The target is mitochondrial 2-methoxy-6-polyprenyl-1,4-benzoquinol methylase.

Target sequence: MKNKGGKEMSNRIKKRHSRSDPHMSNFAFRIISLMHDNSLLPYFRNPQRLLKAAGLKPGQKVLEVGCGPGFFTIPAAKIVGEEGFVYAVDVHPLAIERVKEKIEKEGIKNIKPILANASDTGLPDRSIDLAFLFGLQYVAGGLGNVIAEIQRTLKDGGVLSFEKTRGSAKKLIAEVERGVFIYSGRHARIFLFTKEK

Starting minibinder sequence: SEIRKEILRTLILVKDFFLNVHDDMADEKVSDDQVNLDPPDDDPSSYKPIDVDKSTISGKIVTILDKMIIELIKFKKSFKEQLAQ

The predicted pose of the binder on its target:
């Protein structure tokens, strides 16, 4: 028996998407995207070095939470290579549009951009080797909900890599460890967590 | 009012970008001070500049952005006081 959504169900869905979008305006996104697309930026903030410190390796299937204009997305796809894959999630439509432009321009085949809240990726259970959250000051959908979704999608022994911005390391570790994650080390500002079983 | 909130939020995001550049170039642990992405209160004294190495280019930029944010808050407060007269 089909459950057809009524007027009330449609309104709830719209309200949730609207309320769960603490948004960067299109104007602000275009400025930030222009700053990230600068060809000199990798010499000051090296995405290859950071992603390798996060544990990215050839052949992995990885989840990027909050991909933005794709500053880490394209380098991640190159690290994991043709035998690996990158799922790049962002709530901002302009972010997904920009990543799609970069994919087409570079002929990259191992990235799937996903316009979604990272708390509900649609990915299969236990399908991801590593999830990373880089350069995020805010996590749409709430950090706890996103960690739970990452936990669901990660394989046993999978890795969550969190680039900590300014803020308490103790609080970050406590929040991530509420689930089945165990803090397993760090490289500078990159905190590593392993999914226990 | 809406445009002003957008300008302040954008400045904070630009500051955060340069702070990430600054912190990546530093070889030592950075402070636990956190960037607040919410628009600041109308009280300029409640806005706390973030601690950076001011000898670096990125640190200088962050310092300038903090000053710009403070001055914009001061302008907003002064404008409201004039309207209340």
């Amino acid at each position: 028996m089909k459950n057809k959504g009524g007027k009330e169900m449609s309104n709830r869905i719209k309200k949730r998407h609207s309320r769960s979008d603490p948004h960067m305006s299109n104007f602000a996104f275009r400025i930030i995207s222009l700053m990230h697309d600068n060809s000199l930026l990798p010499y000051f903030r090296n995405p290859q070095r950071l992603l390798k410190a996060a544990g990215l390796k050839p052949g992995q299937k990885v989840l990027e939470v909050g991909c933005g204009p794709g500053f880490f997305t394209i380098p991640a796809a190159k690290i994991v290579g043709e035998e690996g894959f990158v799922y790049a999630v962002d709530v901002h439509p302009l972010a997904i549009e920009r990543v799609k432009e970069k994919i087409e321009k570079e002929g990259i085949k191992n990235i799937k951009p996903i316009l979604a809240n990272a708390s509900d990726t649609g990915l299969p259970d236990r399908s991801i080797d590593l999830a990373f959250l880089f350069g995020l000051q805010y996590v749409a959908g709430g950090l706890g909900n996103v960690i739970a979704e990452i936990q669901r999608t990660l394989k046993d022994g999978g890795v969550l890599s969190f680039e900590k911005t300014r803020g308490s390391a103790k609080k970050l570790i406590a929040e991530v460890e509420r689930g089945v994650f165990i803090y397993s080390g760090r490289h500078a500002r990159i905190f590593l967590f392993t999914k226990e079983k | 009012s809406e445009i002003r909130k957008e300008i302040l939020r954008t400045l904070i995001l630009v500051k955060d970008f340069f702070l990430n550049v600054h912190d990546d170039m530093a070889d030592e642990k950075v402070s636990d001070d956190q960037v607040n992405l919410d628009p600041p209160d109308d009280d300029p004294s409640s806005y706390k500049p973030i601690d950076v190495d001011k000898s670096t280019i990125s640190g200088k930029i962050v310092t300038i952005l903090d000053k710009m944010i403070i001055e914009l808050i001061k302008f907003k407060k002064s404008f409201k006081e004039q309207l209340a007269q």

None of these binders has been made or assayed; their structures and binding effects are all predictions.

The first design combines the binder replacements p.Phe17Asp, p.Asn20His and p.Asp24Lys in helix 1. Phe17 rests against target Met35, His36 and Leu41, Asn20 only grazes the target, and Asp24 forms salt bridges with target Arg45 and Arg189. The variant's predicted engagement with the target fades, so the starting binder remains the running best. No reliable pose emerges; a charge in a hydrophobic patch and a lysine facing arginines are both plausible causes.

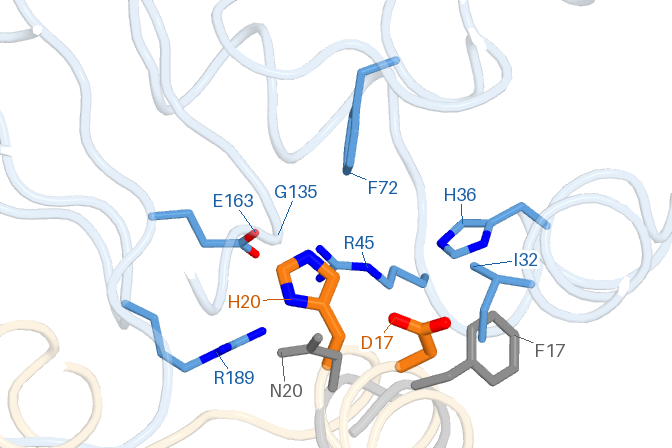
p.Phe17Asp and p.Asn20His, overlaid on the earlier pose near target His36, Arg45 and Arg189, with old side chains gray, new ones orange and target residues blue. In every panel, a dashed line is a polar contact in that particular model; a bond that most other predictions lack is treated as absent in the text.

Here p.Glu6Lys, p.Arg9His and p.Lys29His are examined. In helix 1, Glu6 hydrogen-bonds to target Ser25, Arg9 brushes target His23, and Lys29 lies near target Arg186. Predicted binding is greatly diminished. The binder cannot be placed with confidence, leaving the cause unclear.

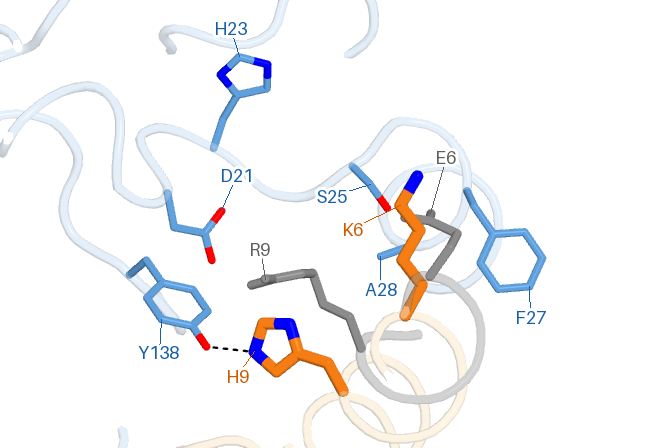
p.Glu6Lys and p.Arg9His near target His23, Ser25 and Phe27.

The next entry, p.Pro39Tyr with p.Pro40Gln, changes loop prolines that make no lasting target contact. Predicted verdict: an improved binder, which becomes the running best. The new residues make no lasting contact either, and binder Asp16 loses its hydrogen bond to target Gln137. The contacts do not explain the gain, though the loop may be freer without these prolines.

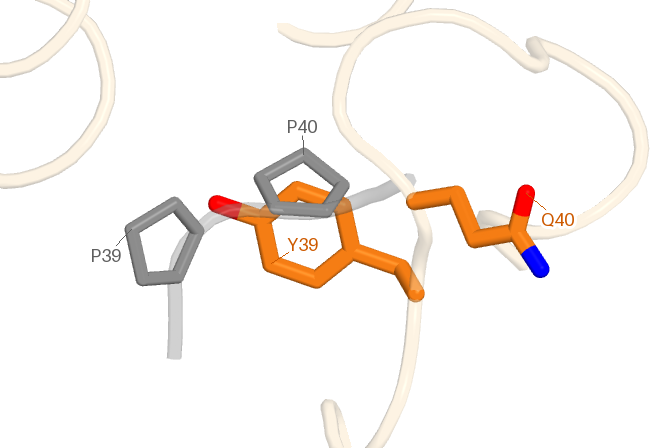
p.Pro39Tyr and p.Pro40Gln, with the earlier binder overlaid on the new pose.

Back in helix 1 come p.Lys15Ser, p.Asn20Asp and p.Asp24Ser. Lys15 has no steady partner, and the Asn20 backbone hydrogen-bonds to target Arg189. Asp24 pairs with target Arg45 and Arg49 but sits near target Glu163. Modeling suggests that the binder gains a great deal of affinity, making this the running best.

In a shifted pose, binder Asp20 bonds with target Gln137 and Arg166, while Ser24 hydrogen-bonds to target Arg45. New salt bridges also join Asp16 to target Arg166, and Asp23 and Asp27 to target Arg189. Moving the negative charge probably suits these arginines and eases repulsion from target Glu163, although no replacement can be credited alone.

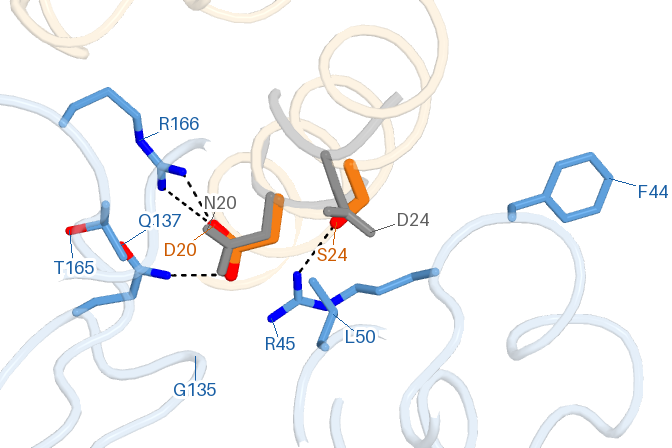
p.Asp24Ser and p.Asn20Asp near target Arg45, Gln137 and Arg166.

Another design joins p.Phe17Asp to the loop replacements p.Asp33Pro and p.Tyr39Asn. Phe17 sits against target Met35, His36 and Leu41, Asp33 skims target Arg186, and Tyr39 now lies along target Arg166 and shares a backbone hydrogen bond with target Gly167. The combination seems to diminish predicted affinity sharply. No dependable pose results, as in the earlier design containing Asp17, which suggests that this patch needs a hydrophobic partner.

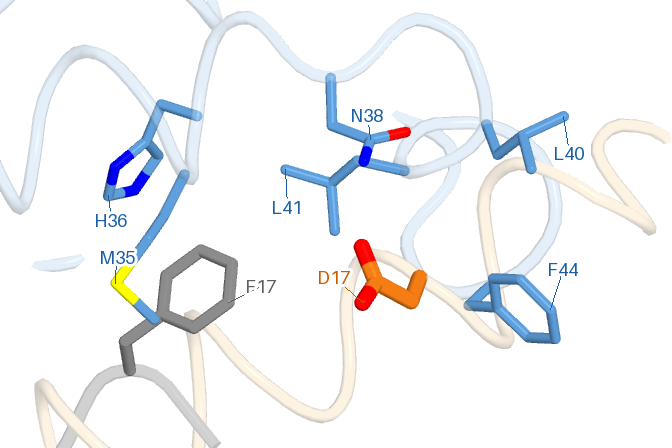
p.Phe17Asp, overlaid on the earlier pose near target Met35, His36 and Leu41.

The replacements p.Phe18Tyr and p.Val21Ile fall in helix 1, where Phe18 touches target Met35 and Val21 just reaches target Leu41, Phe44 and Arg45. The short version: little change in predicted binding, and neither is kept. Tyr18 still meets target Met35 and Ile21 settles against target Leu41, so the hydrophobic fit appears largely preserved.

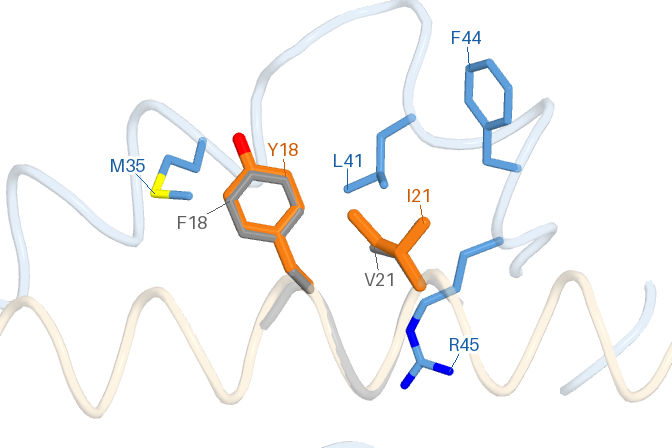
p.Val21Ile and p.Phe18Tyr near target Met35, Leu41 and Phe44.

Next are p.Glu6Asp and p.Lys29Leu. Binder Glu6 hydrogen-bonds to target Ser25 and leans on target Phe27, while Lys29 has no stable partner. Engagement is expected to remain about steady, and the running best stands. The shorter Asp6 keeps the hydrogen bond, which may be enough, and Leu29 stays unengaged.

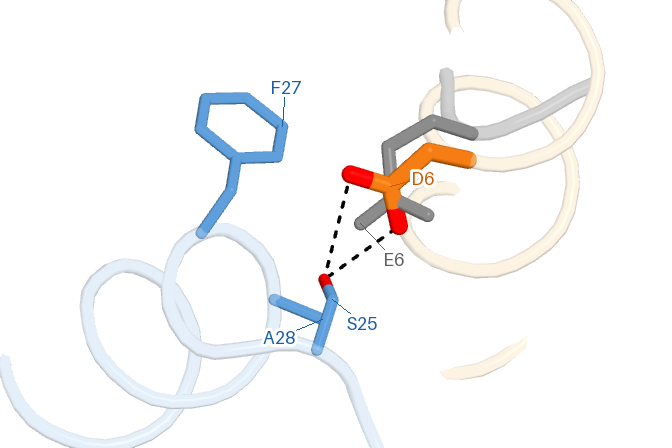
p.Glu6Asp near target Ser25, Phe27 and Ala28.

Here p.Leu13Gly and p.Asp16Leu are examined, both in helix 1. Leu13 nestles against target Met24 and Ile32; Asp16 touches target Gln137 and pairs with target Arg166. Modeled binding is severely diminished, and no trustworthy pose is found. Glycine removes a hydrophobic side chain and may loosen the helix, while leucine cannot form the salt bridge; either could be responsible.

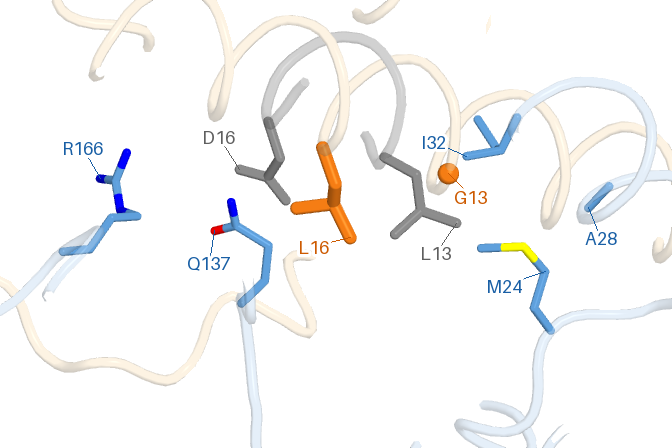
p.Leu13Gly and p.Asp16Leu near target Met24, Ile32, Gln137 and Arg166.

The following entry covers p.Asp23Asn, p.Met25Tyr and p.Tyr39Arg. On helix 1, Asp23 bridges target Arg166 and Arg189, and Met25 meets target Phe44; the loop's Tyr39 contacts target Arg166 and Gly167. Predicted verdict: a greatly impaired binder. Tyr25 keeps the contact with target Phe44, and Asn23 and Arg39 hydrogen-bond to the backbone of target Thr165. However, binder positions 23 and 27 lose their salt bridges and Arg39 approaches target Arg189, suggesting a poorer charge match.

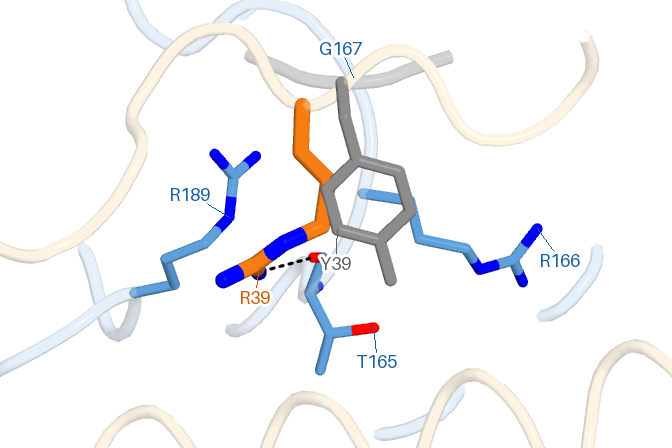
p.Tyr39Arg near target Thr165, Arg166, Gly167 and Arg189.

The replacements p.Asp20Tyr, p.Asp27Tyr and p.Asp32Glu come together. On helix 1, Asp20 bonds with target Gln137 and Arg166, and Asp27 with target Arg189; the loop's Asp32 runs along target Arg186, His187 and Ala188. Modeling suggests that the binder loses much of its affinity. Tyr20 finds other target neighbors, including Gly135 and Leu136, Tyr27 rests on target Ala188, and Glu32 hydrogen-bonds to target His187. These contacts apparently cannot make up for the missing salt bridges.

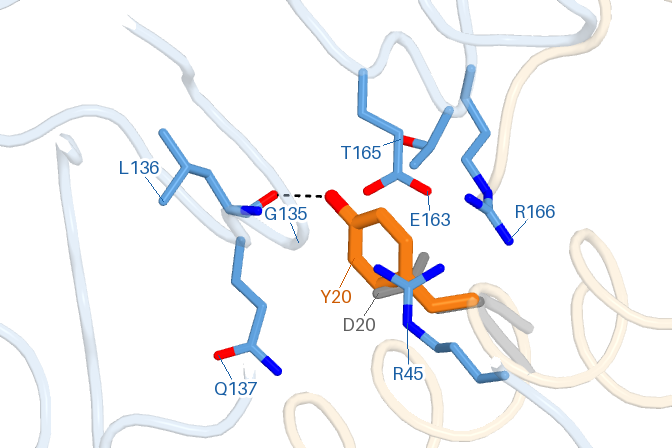
p.Asp20Tyr near target Gly135, Leu136, Gln137 and Arg166.

The next design carries p.Glu28Asp and p.Asp38Arg. Glu28, late in helix 1, lies against target Arg49 in a salt bridge, and the loop's Asp38 hydrogen-bonds to the backbone of target Ala169. The pair seems to reduce computed affinity greatly. Asp28 keeps the bridge without the packing, Arg38 merely grazes target Gly167, and binder Leu37 loses its backbone bond to target Lys164. A less securely held loop may be the cause.

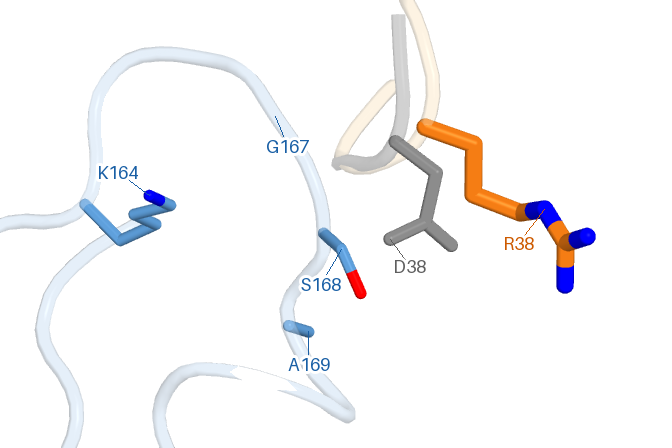
p.Asp38Arg near target Lys164, Gly167 and Ala169.

With p.Asp20Gln and p.Ser24Trp, the residues replaced are Asp20, partner to target Gln137 and Arg166, and Ser24, hydrogen-bonded to target Arg45. The short version: worse binding is predicted. Gln20 turns to the backbone of target Gly135, and Trp24 touches target Arg45 without the hydrogen bond. As with Tyr20, losing the binder's negative charge here probably contributes.

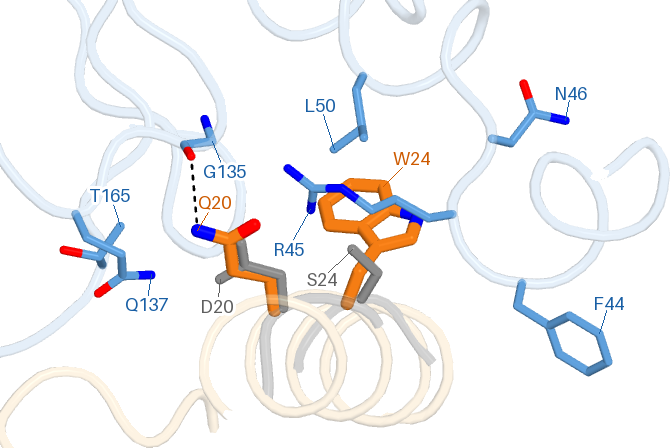
p.Asp20Gln and p.Ser24Trp near target Arg45, Gly135 and Gln137.

Next come p.Phe18Met and p.Asp33Arg. Binder Phe18 rests on target Met35, and Asp33 hardly reaches target Arg186. Predicted engagement remains roughly steady, and the running best is unchanged. Met18 and Arg33 only skim those same partners, suggesting that both positions are peripheral.

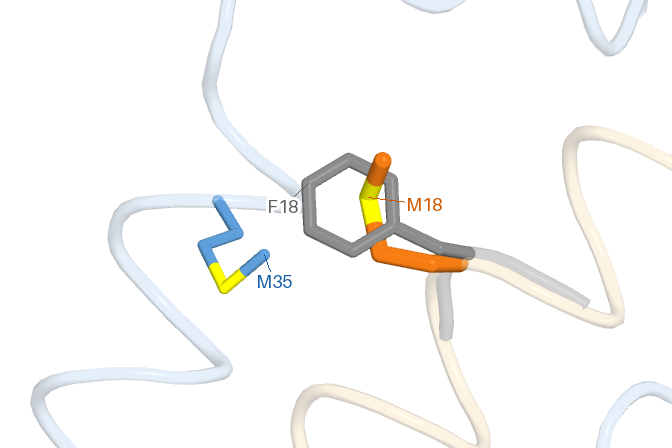
p.Phe18Met beside target Met35.

Here p.Leu19Tyr, p.Gln40Leu and p.Ser58Asp are examined. Leu19 in helix 1 presses against target Arg166, the loop's Gln40 lightly touches the same region, and Ser58 in helix 2 has no regular target contact. Predicted binding is heavily diminished. The bulkier tyrosine might crowd target Arg166, but without a reliable pose this is conjecture.

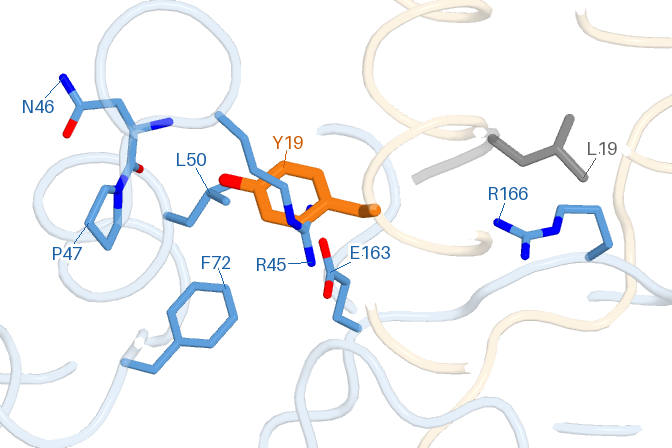
p.Leu19Tyr, overlaid on the earlier pose near target Arg45, Glu163 and Arg166.

Another entry combines p.Asp16Gln, p.Leu19Phe and p.Tyr39Asp. All the original residues contact target Arg166, Asp16 through a salt bridge. Predicted verdict: a strongly impaired binder. Gln16 hydrogen-bonds to target Thr165, Phe19 stays against target Arg166, and Asp39 pairs with target Arg166 and Arg189. Binder positions 16 and 20 both lose their salt bridges, so an acid on the loop may be a poor substitute for those on the helix.

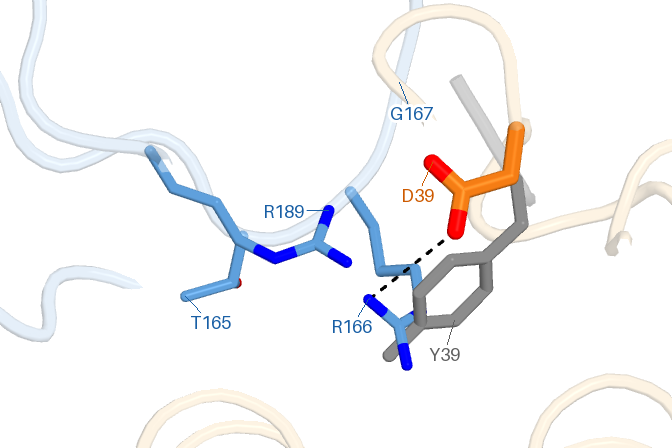
p.Tyr39Asp near target Arg166, Gly167 and Arg189.

In the design with p.Glu28Asp and p.Asp38Leu, the original contacts are again Glu28 with target Arg49 and Asp38 with the backbone of target Ala169. Modeling suggests that the binder loses a great deal of affinity. The pose shifts, neither new residue holds a contact, and binder Asp20 loses its bridge to target Arg166. Both designs that remove Asp38 also shorten Glu28, so either change could explain the losses.

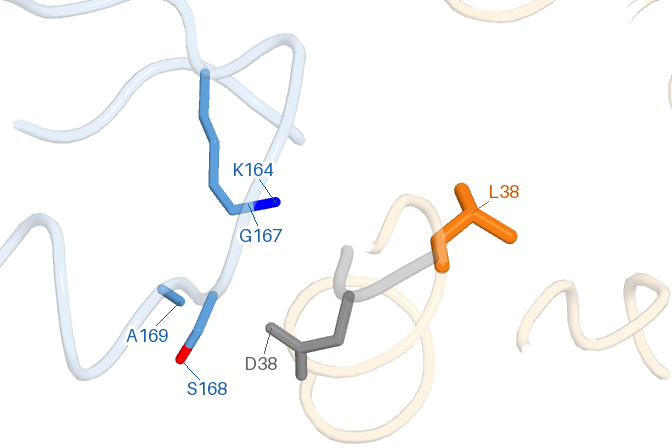
p.Asp38Leu near target Lys164, Ser168 and Ala169.

The best design overall carries p.Lys15Ser, p.Asn20Asp, p.Asp24Ser, p.Pro39Tyr and p.Pro40Gln. It has a confidently modeled interface and is predicted to bind far better than the starting binder.

Final sequence: SEIRKEILRTLILVSDFFLDVHDSMADEKVSDDQVNLDYQDDDPSSYKPIDVDKSTISGKIVTILDKMIIELIKFKKSFKEQLAQ

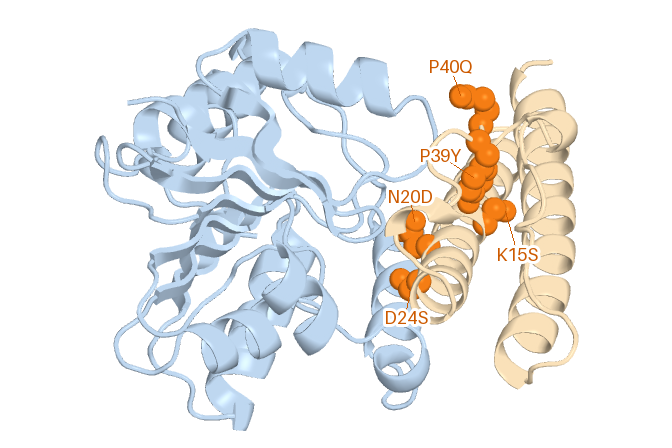
The whole final complex, with the target pale blue, the binder pale orange and side chains that differ from the start as orange spheres.

The predictions favor a binder whose first helix offers a hydrophobic patch followed by an acidic one, although every position was changed in company with others. Binder Leu13 and Phe17 supply large nonpolar side chains to target Met24, Ile32, Met35 and Leu41. Binder Asp16, Asp20, Asp23 and Asp27 match the charges of target Arg166 and Arg189, with Leu19 packed alongside. A small, neutral Ser24 appears to suit target Arg45, and the long acidic side chain of Glu28 suits target Arg49.

In the binder's loop, the predictions favor Tyr39 and Gln40 over prolines, with Asp38 hydrogen-bonded to the target backbone. Binder positions 18, 21, 29 and 33 show some tolerance, and position 6 accepts either acid. The changes to avoid appear to be a charge at position 17, glycine at 13, loss of the acids that pair with the target's arginines, and arginine at 38 or 39, beside an already positive surface.